# Nanobody substitutions against spore coat protein GerQ

Target, GerQ from Bacillota: MEQSYVENILRLNKGKYGKFYVSFPDSVEWKDKIFTGVVEQAGRDHLIISDPSTGKWYLILMIYLNYVEFEENINYSPDFTLKGL

Starting nanobody, numbered sequentially along the chain: EVQLVESGGGVVQPGGSLRLSCAASGSTISNSLLAWYRQAPGKQRELVALITFNGYTKSADSVKGRFTISRVNAKDTVYLQMNSLRPEDTALYYCYMILFSEDINGRYWGQGTLVTVSS

Modelled complex:
């Protein structure tokens, strides 16, 4: 299965701490929610983060992810062969 | 096997300073997130500070401006510089590491080092 551009960028930033902005447009109770955590894994349709301050883990579906805020520079290098991953 | 060993704990007066060290063996720390947690008697373990593999740090509000986390990858060691210590900082301090990999990330805890702040 081919990796998406979003999946690839998230994989390059594994181990970074960030804020993950999620929207649930049809929900009455939960319309927008910000999750904080460390990037653990990314797949084609999902992102896994862990929050060191609470001990909670989140499986975030890509279809609900609006954008991500990191305090560090975002790695987006297109040359995966030089990274050796 | 990967192990974390803390040192530097002790008894100090309020306003004093301590530097905690955590040495990793069985792996390098270059591709890891490192953190210090603490647990006071009767309380839940709480995050004190973390440092990412690129050096970004985040600290709990209760210790901001007083505690500084740092890492020296060449020594496979993470530090917690603790200044302006208060009685409420008394706790068992634990080193924690997330070792990132292509598959399953490793998670490791130290055994803890005791910090007591009392007059």

All structures and binding outcomes here are computed predictions, not assay results.

## Binder residues in CDR2 and CDR3

Does Y56F + E102D help or harm predicted binding, compared with the template (the best design so far)?

Result: It helps, and the mutant becomes the template. F56 keeps tyrosine's packing on target Y17, E71 and E72, so the hydroxyl seems dispensable. E102 grazes target R11 and K14, whereas D102 has no stable contact. Binder T52 also stops packing on target E72. These contacts do not explain the gain.

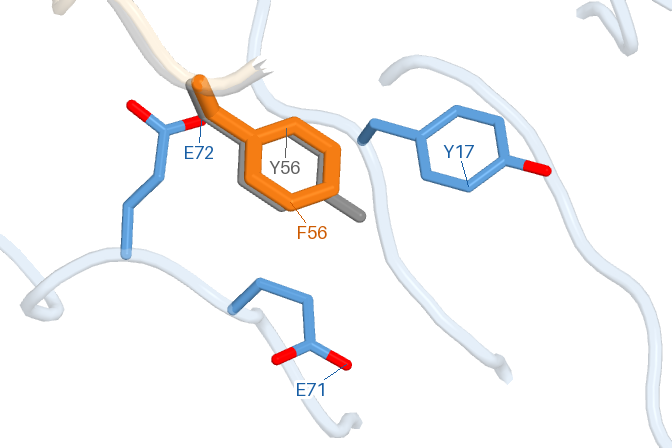
Y56F beside target Y17, E71 and E72, with the old side chain gray, the new one orange and target residues blue. Each close-up shows one of several predicted models, with close polar atoms joined by dashes; only those that persist from model to model count as bonds in the text.

Is L50I + R107P positive, negative or null for predicted affinity?

Result: Strongly negative, most likely, and no reliable pose emerges. In the template, L50 packs on target Y17 and P52, while R107 forms a salt bridge with target E40, hydrogen-bonds to target S50 and rests on target W57. Proline cannot supply that charge or reach, though L50I may also contribute.

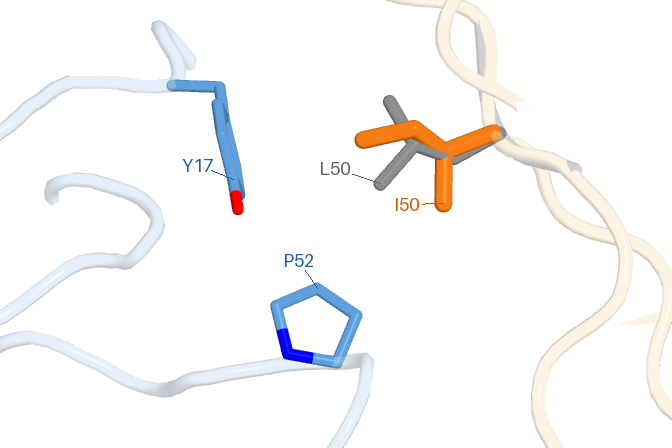
L50I laid onto the template's pose, with target Y17 and P52.

Is the I98K mutant predicted to bind worse than the template?

Result: Yes, far worse, and its placement is uncertain. I98, in CDR3, only brushes target E40. Lysine might seem a natural partner for that acid, but it could crowd binder R107 or remove hydrophobic support from the loop.

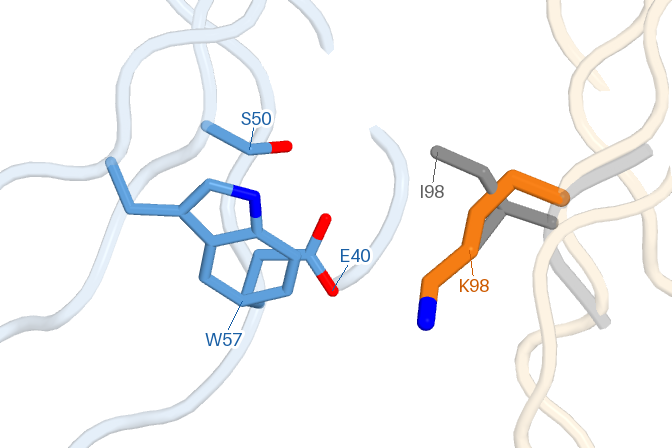
I98K with target E40, S50 and W57.

Would swapping the template for N54F + F100L improve predicted binding?

Result: No, it is a large setback, with no dependable model of the complex. N54 hydrogen-bonds to target E72, which phenylalanine's side chain cannot do. F100 lies against target K14, G15 and V38, a surface that leucine may cover less well. This mutant cannot separate the two effects.

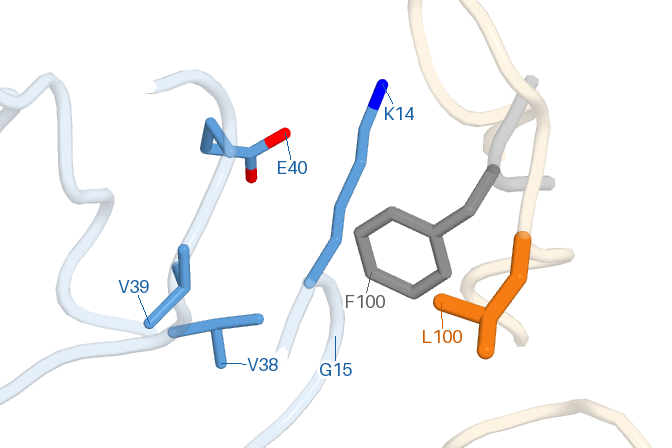
F100L with target K14, G15, V38, V39 and E40.

Does L50I + T52N + F100I help or harm modelled binding?

Result: It harms it greatly, leaving the pose unresolved. The substitutions look mild, yet each alters a contact residue: L50 on target Y17 and P52, T52 hydrogen-bonded to target E72, and F100 on target K14, G15 and V38. Shape may matter here as much as chemical class.

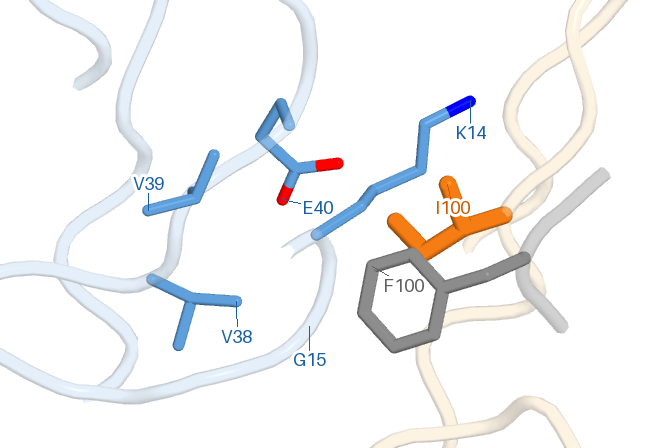
F100I with target K14, G15, V38, V39 and E40.

## The CDR2 loop and its surroundings

How does N54G rate for predicted affinity: positive, negative or null?

Result: Positive, most likely, and it is carried forward. G54 gives up the hydrogen bond to target E72 and merely skims that residue, while binder F53 stops packing on target K16. Lost contacts do not explain a gain, but glycine may let the loop turn with less strain.

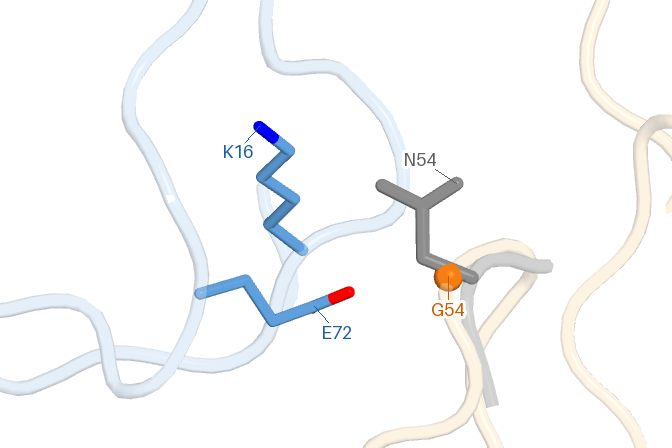
N54G with target K16 and E72.

Is L50G + T52F + I98V expected to bind worse than the template?

Result: Yes, much worse, with no trustworthy pose. Glycine removes the side chain that meets target Y17 and P52, and phenylalanine replaces the hydroxyl that bonds to target E72 with a bulky ring. Valine shortens I98 near target E40. Any of these could contribute.

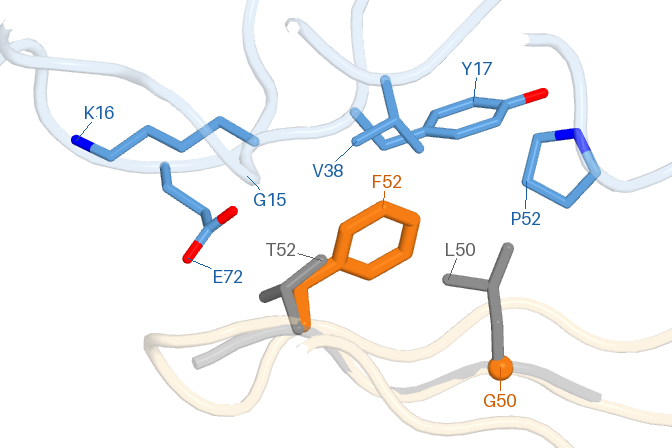
T52F + L50G laid onto the template's pose, with target G15, K16, Y17, V38, P52 and E72.

## CDR3 around target K14

Would adopting F100L alone improve predicted binding?

Result: No, it is a major setback. L100 still meets target K14 and G15 but loses target V38. Binder N105 also loses its hydrogen bonds to target K14 and the E40 backbone. New contacts, binder T52 packing on target E72 and the D103 backbone bonding to target K14, do not compensate. The ring probably both covers V38 and holds CDR3 in position.

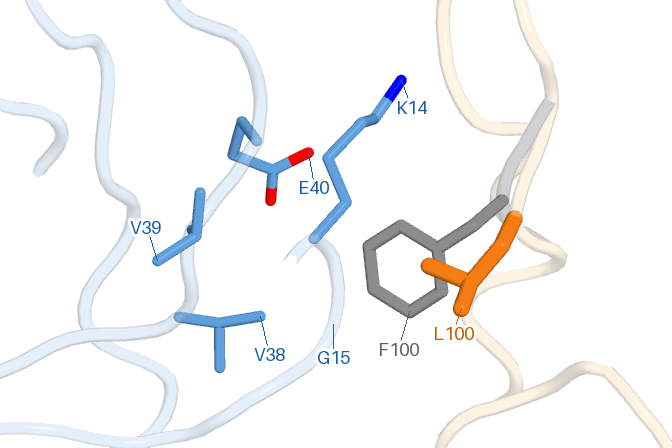
F100L with target K14, G15, V38, V39 and E40.

Does F100H + S101N + N105R help or harm predicted binding?

Result: It does severe harm, and the mutant cannot be placed with confidence. All three template residues engage target K14: F100 by packing, S101 through its backbone and N105 by hydrogen bonding. Histidine is more polar than phenylalanine, and arginine puts positive charge near that lysine, so several causes are plausible.

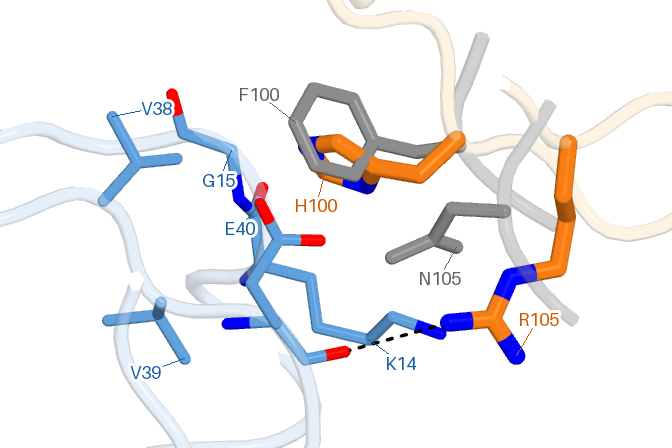
F100H + N105R with target K14, G15, V38, V39 and E40.

Is S101G positive, negative or null for computed affinity?

Result: Null, most likely, so the template stays. Glycine makes the same backbone hydrogen bond to target K14 as serine, which suggests that the serine side chain adds little.

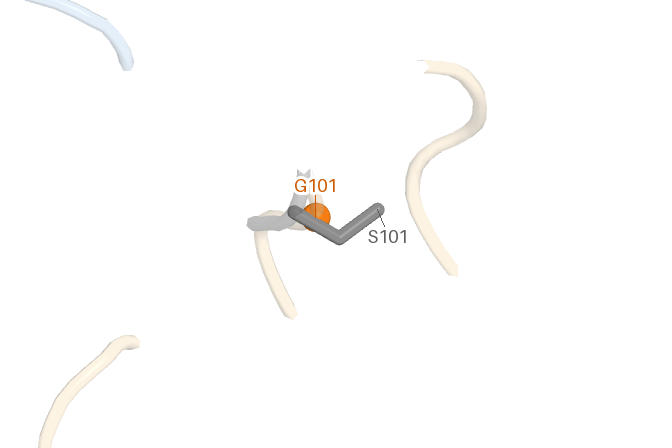
S101G, with no target residue close enough to be drawn.

## CDR1 and neighboring loops

Is L33I predicted to bind worse than the template?

Result: Yes, it is worse. L33 packs on target V38, and I33 keeps that contact while adding target G15. The extra contact does not explain the decline, but isoleucine branches closer to the backbone and may fit less comfortably.

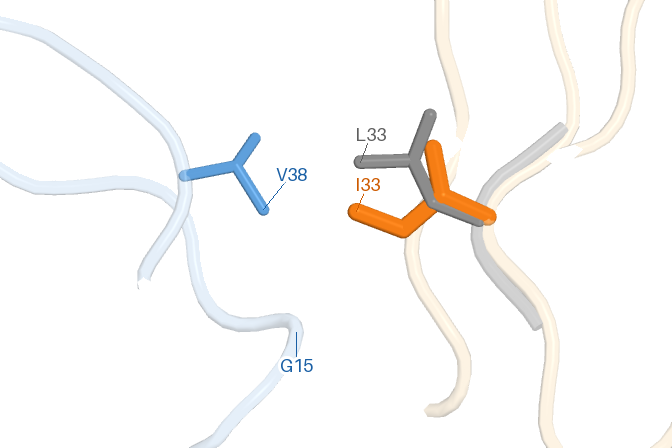
L33I with target G15 and V38.

Would replacing the template with K58Y + F100Q improve modelled binding?

Result: No, it is a steep setback, without a credible pose. K58 packs on target Y17, and tyrosine replaces its flexible, charged chain with a rigid ring. Glutamine puts a polar amide where F100 covers target K14, G15 and V38. Losing that phenylalanine could suffice, so K58Y remains hard to judge.

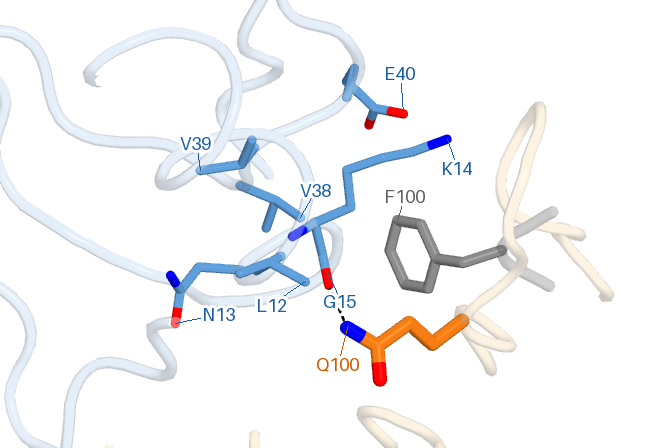
F100Q with target L12, N13, K14, G15, V38, V39 and E40.

Does S30D + S101G help or harm expected binding?

Result: Neither, really, and it is not kept. Binder position 30 has no lasting target contact as serine or aspartate, and G101 again preserves the backbone bond to target K14.

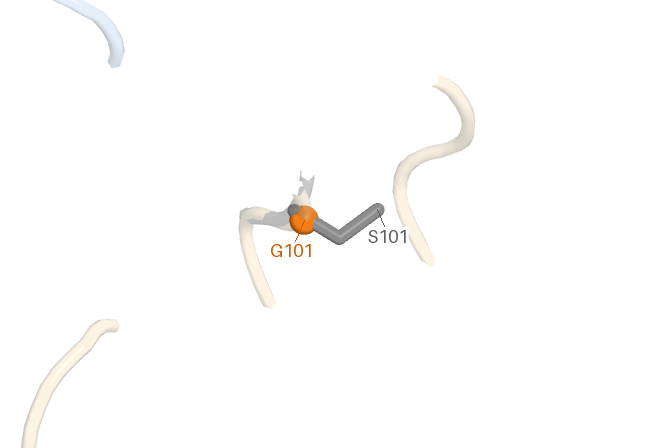
S101G, with no target residue near enough to appear.

How does L33R + I98G + F100L rate for predicted affinity?

Result: Very negative, most likely, and the binding geometry is uncertain. L33 and F100 both pack on target V38, a hydrophobic residue that is a poor partner for arginine's charge. Glycine also strips away the I98 side chain near target E40. F100L is damaging alone, so the others' shares are unknown.

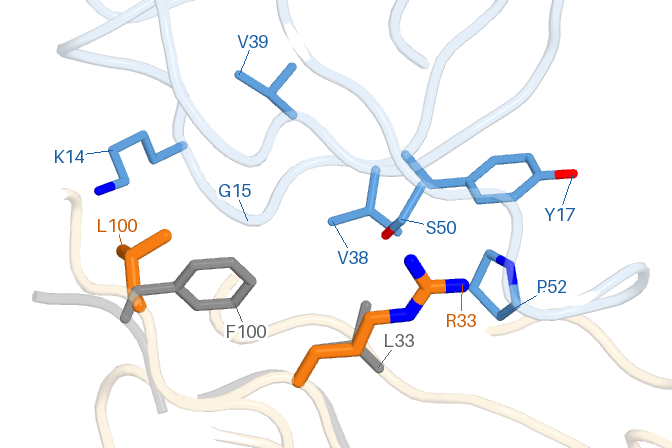
L33R + F100L laid onto the template's pose, with target K14, G15, Y17, V38, V39, S50 and P52.

## Along the CDR2 and CDR3 loops

Is F53S + I104V + G106Y predicted to bind worse than the template?

Result: No, it is better, and all three substitutions are carried forward. None of these positions holds a steady target contact before or after. Elsewhere, the binder's D103 backbone gains a hydrogen bond to target Q41, R107 recovers its bond to target S50, and binder L50 leaves target Y17. The loops may settle differently, but no single substitution can be credited.

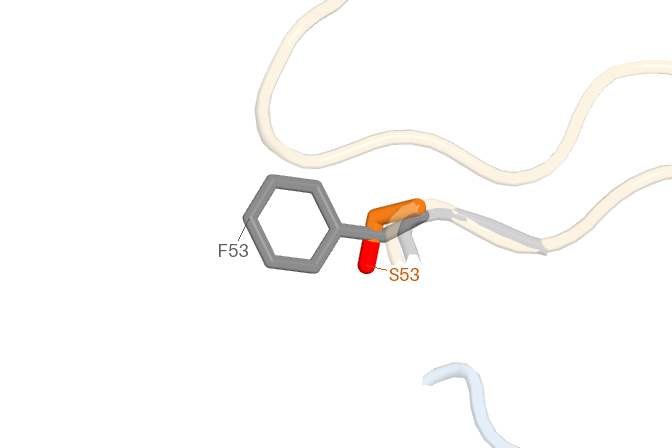
F53S, with no target residue within drawing range.

Would swapping the template for D102E improve predicted binding?

Result: No, it is a lateral change, and D102 stays. Either acid only grazes target R11, K14 and Q41, although binder L50 regains its packing on target Y17. This hints that Y56F drove the first mutant's gain, though the background now differs.

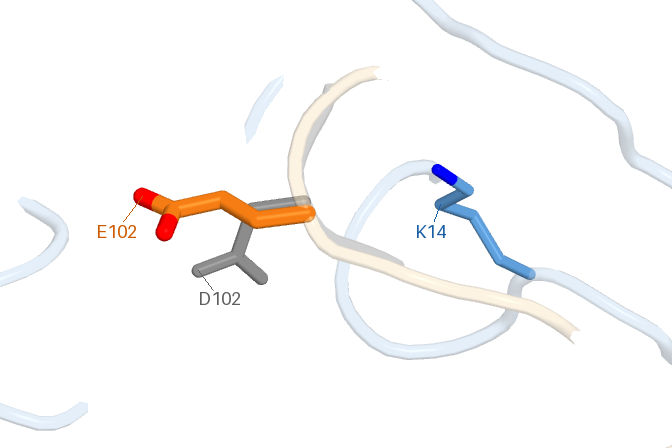
D102E with target K14.

Does F56Y + F100L + D102Y help or harm computed binding?

Result: It harms it, and the template stands. Y56 packs on target Y17, E71 and E72 just as F56 does, while L100 again misses target V38. Y102 packs on target R11 and makes backbone hydrogen bonds with target R11, K14 and Q41, and binder D103 gains a salt bridge to R11. These additions may soften the cost of F100L, but they are not tested separately.

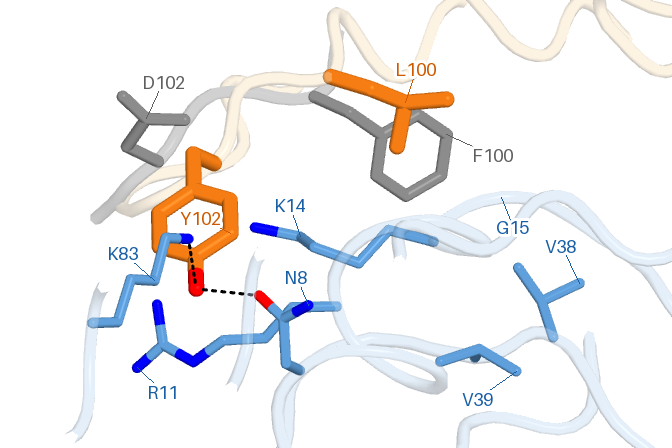
D102Y + F100L with target N8, R11, K14, G15, V38, V39 and K83.

## What GerQ asks of a binder

The best design carries F53S + N54G + Y56F + E102D + I104V + G106Y. It is predicted to bind far better than the starting nanobody, with a confidently modelled interface.

Final sequence: EVQLVESGGGVVQPGGSLRLSCAASGSTISNSLLAWYRQAPGKQRELVALITSGGFTKSADSVKGRFTISRVNAKDTVYLQMNSLRPEDTALYYCYMILFSDDVNYRYWGQGTLVTVSS

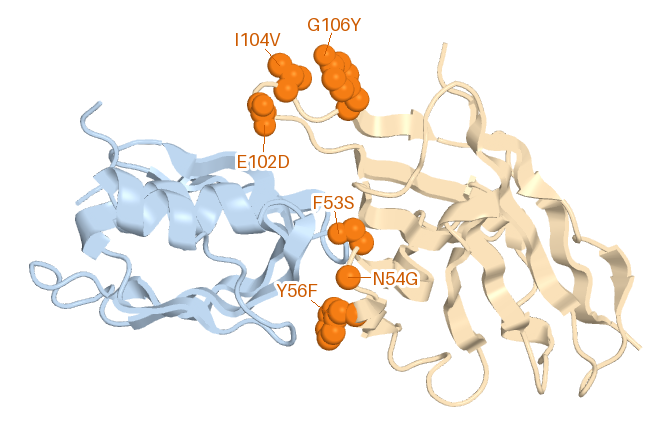
The final complex, with the target pale blue, the binder pale orange and side chains that differ from the start as orange spheres.

The predictions favor hydrophobic cover for target V38, supplied by binder L33 and F100, with the phenylalanine ring also lying on target K14 and G15. Next to this patch, they favor polar partners: N105 for target K14 and E40, and the long, positive R107 for target E40, S50 and W57. Binder positions 101 and 103 bond through their backbones to target K14 and Q41, and 101 accepts serine or glycine.

On the CDR2 side, the favored design places F56 against target Y17, E71 and E72, K58 against Y17, and the small T52 hydroxyl on E72. Binder L47 and L50 cover target P52, whose backbone bonds to framework Y37. Support for these residues, as for N105 and R107, comes from modelled contacts or combined substitutions, not isolated tests.

The predictions argue against replacing F100, putting isoleucine at binder position 33 or lysine at 98, and changing several central contact residues together. They favor keeping that core while adjusting nearby loop positions, as with glycine at 54, and judging a substitution by more than the contacts it adds.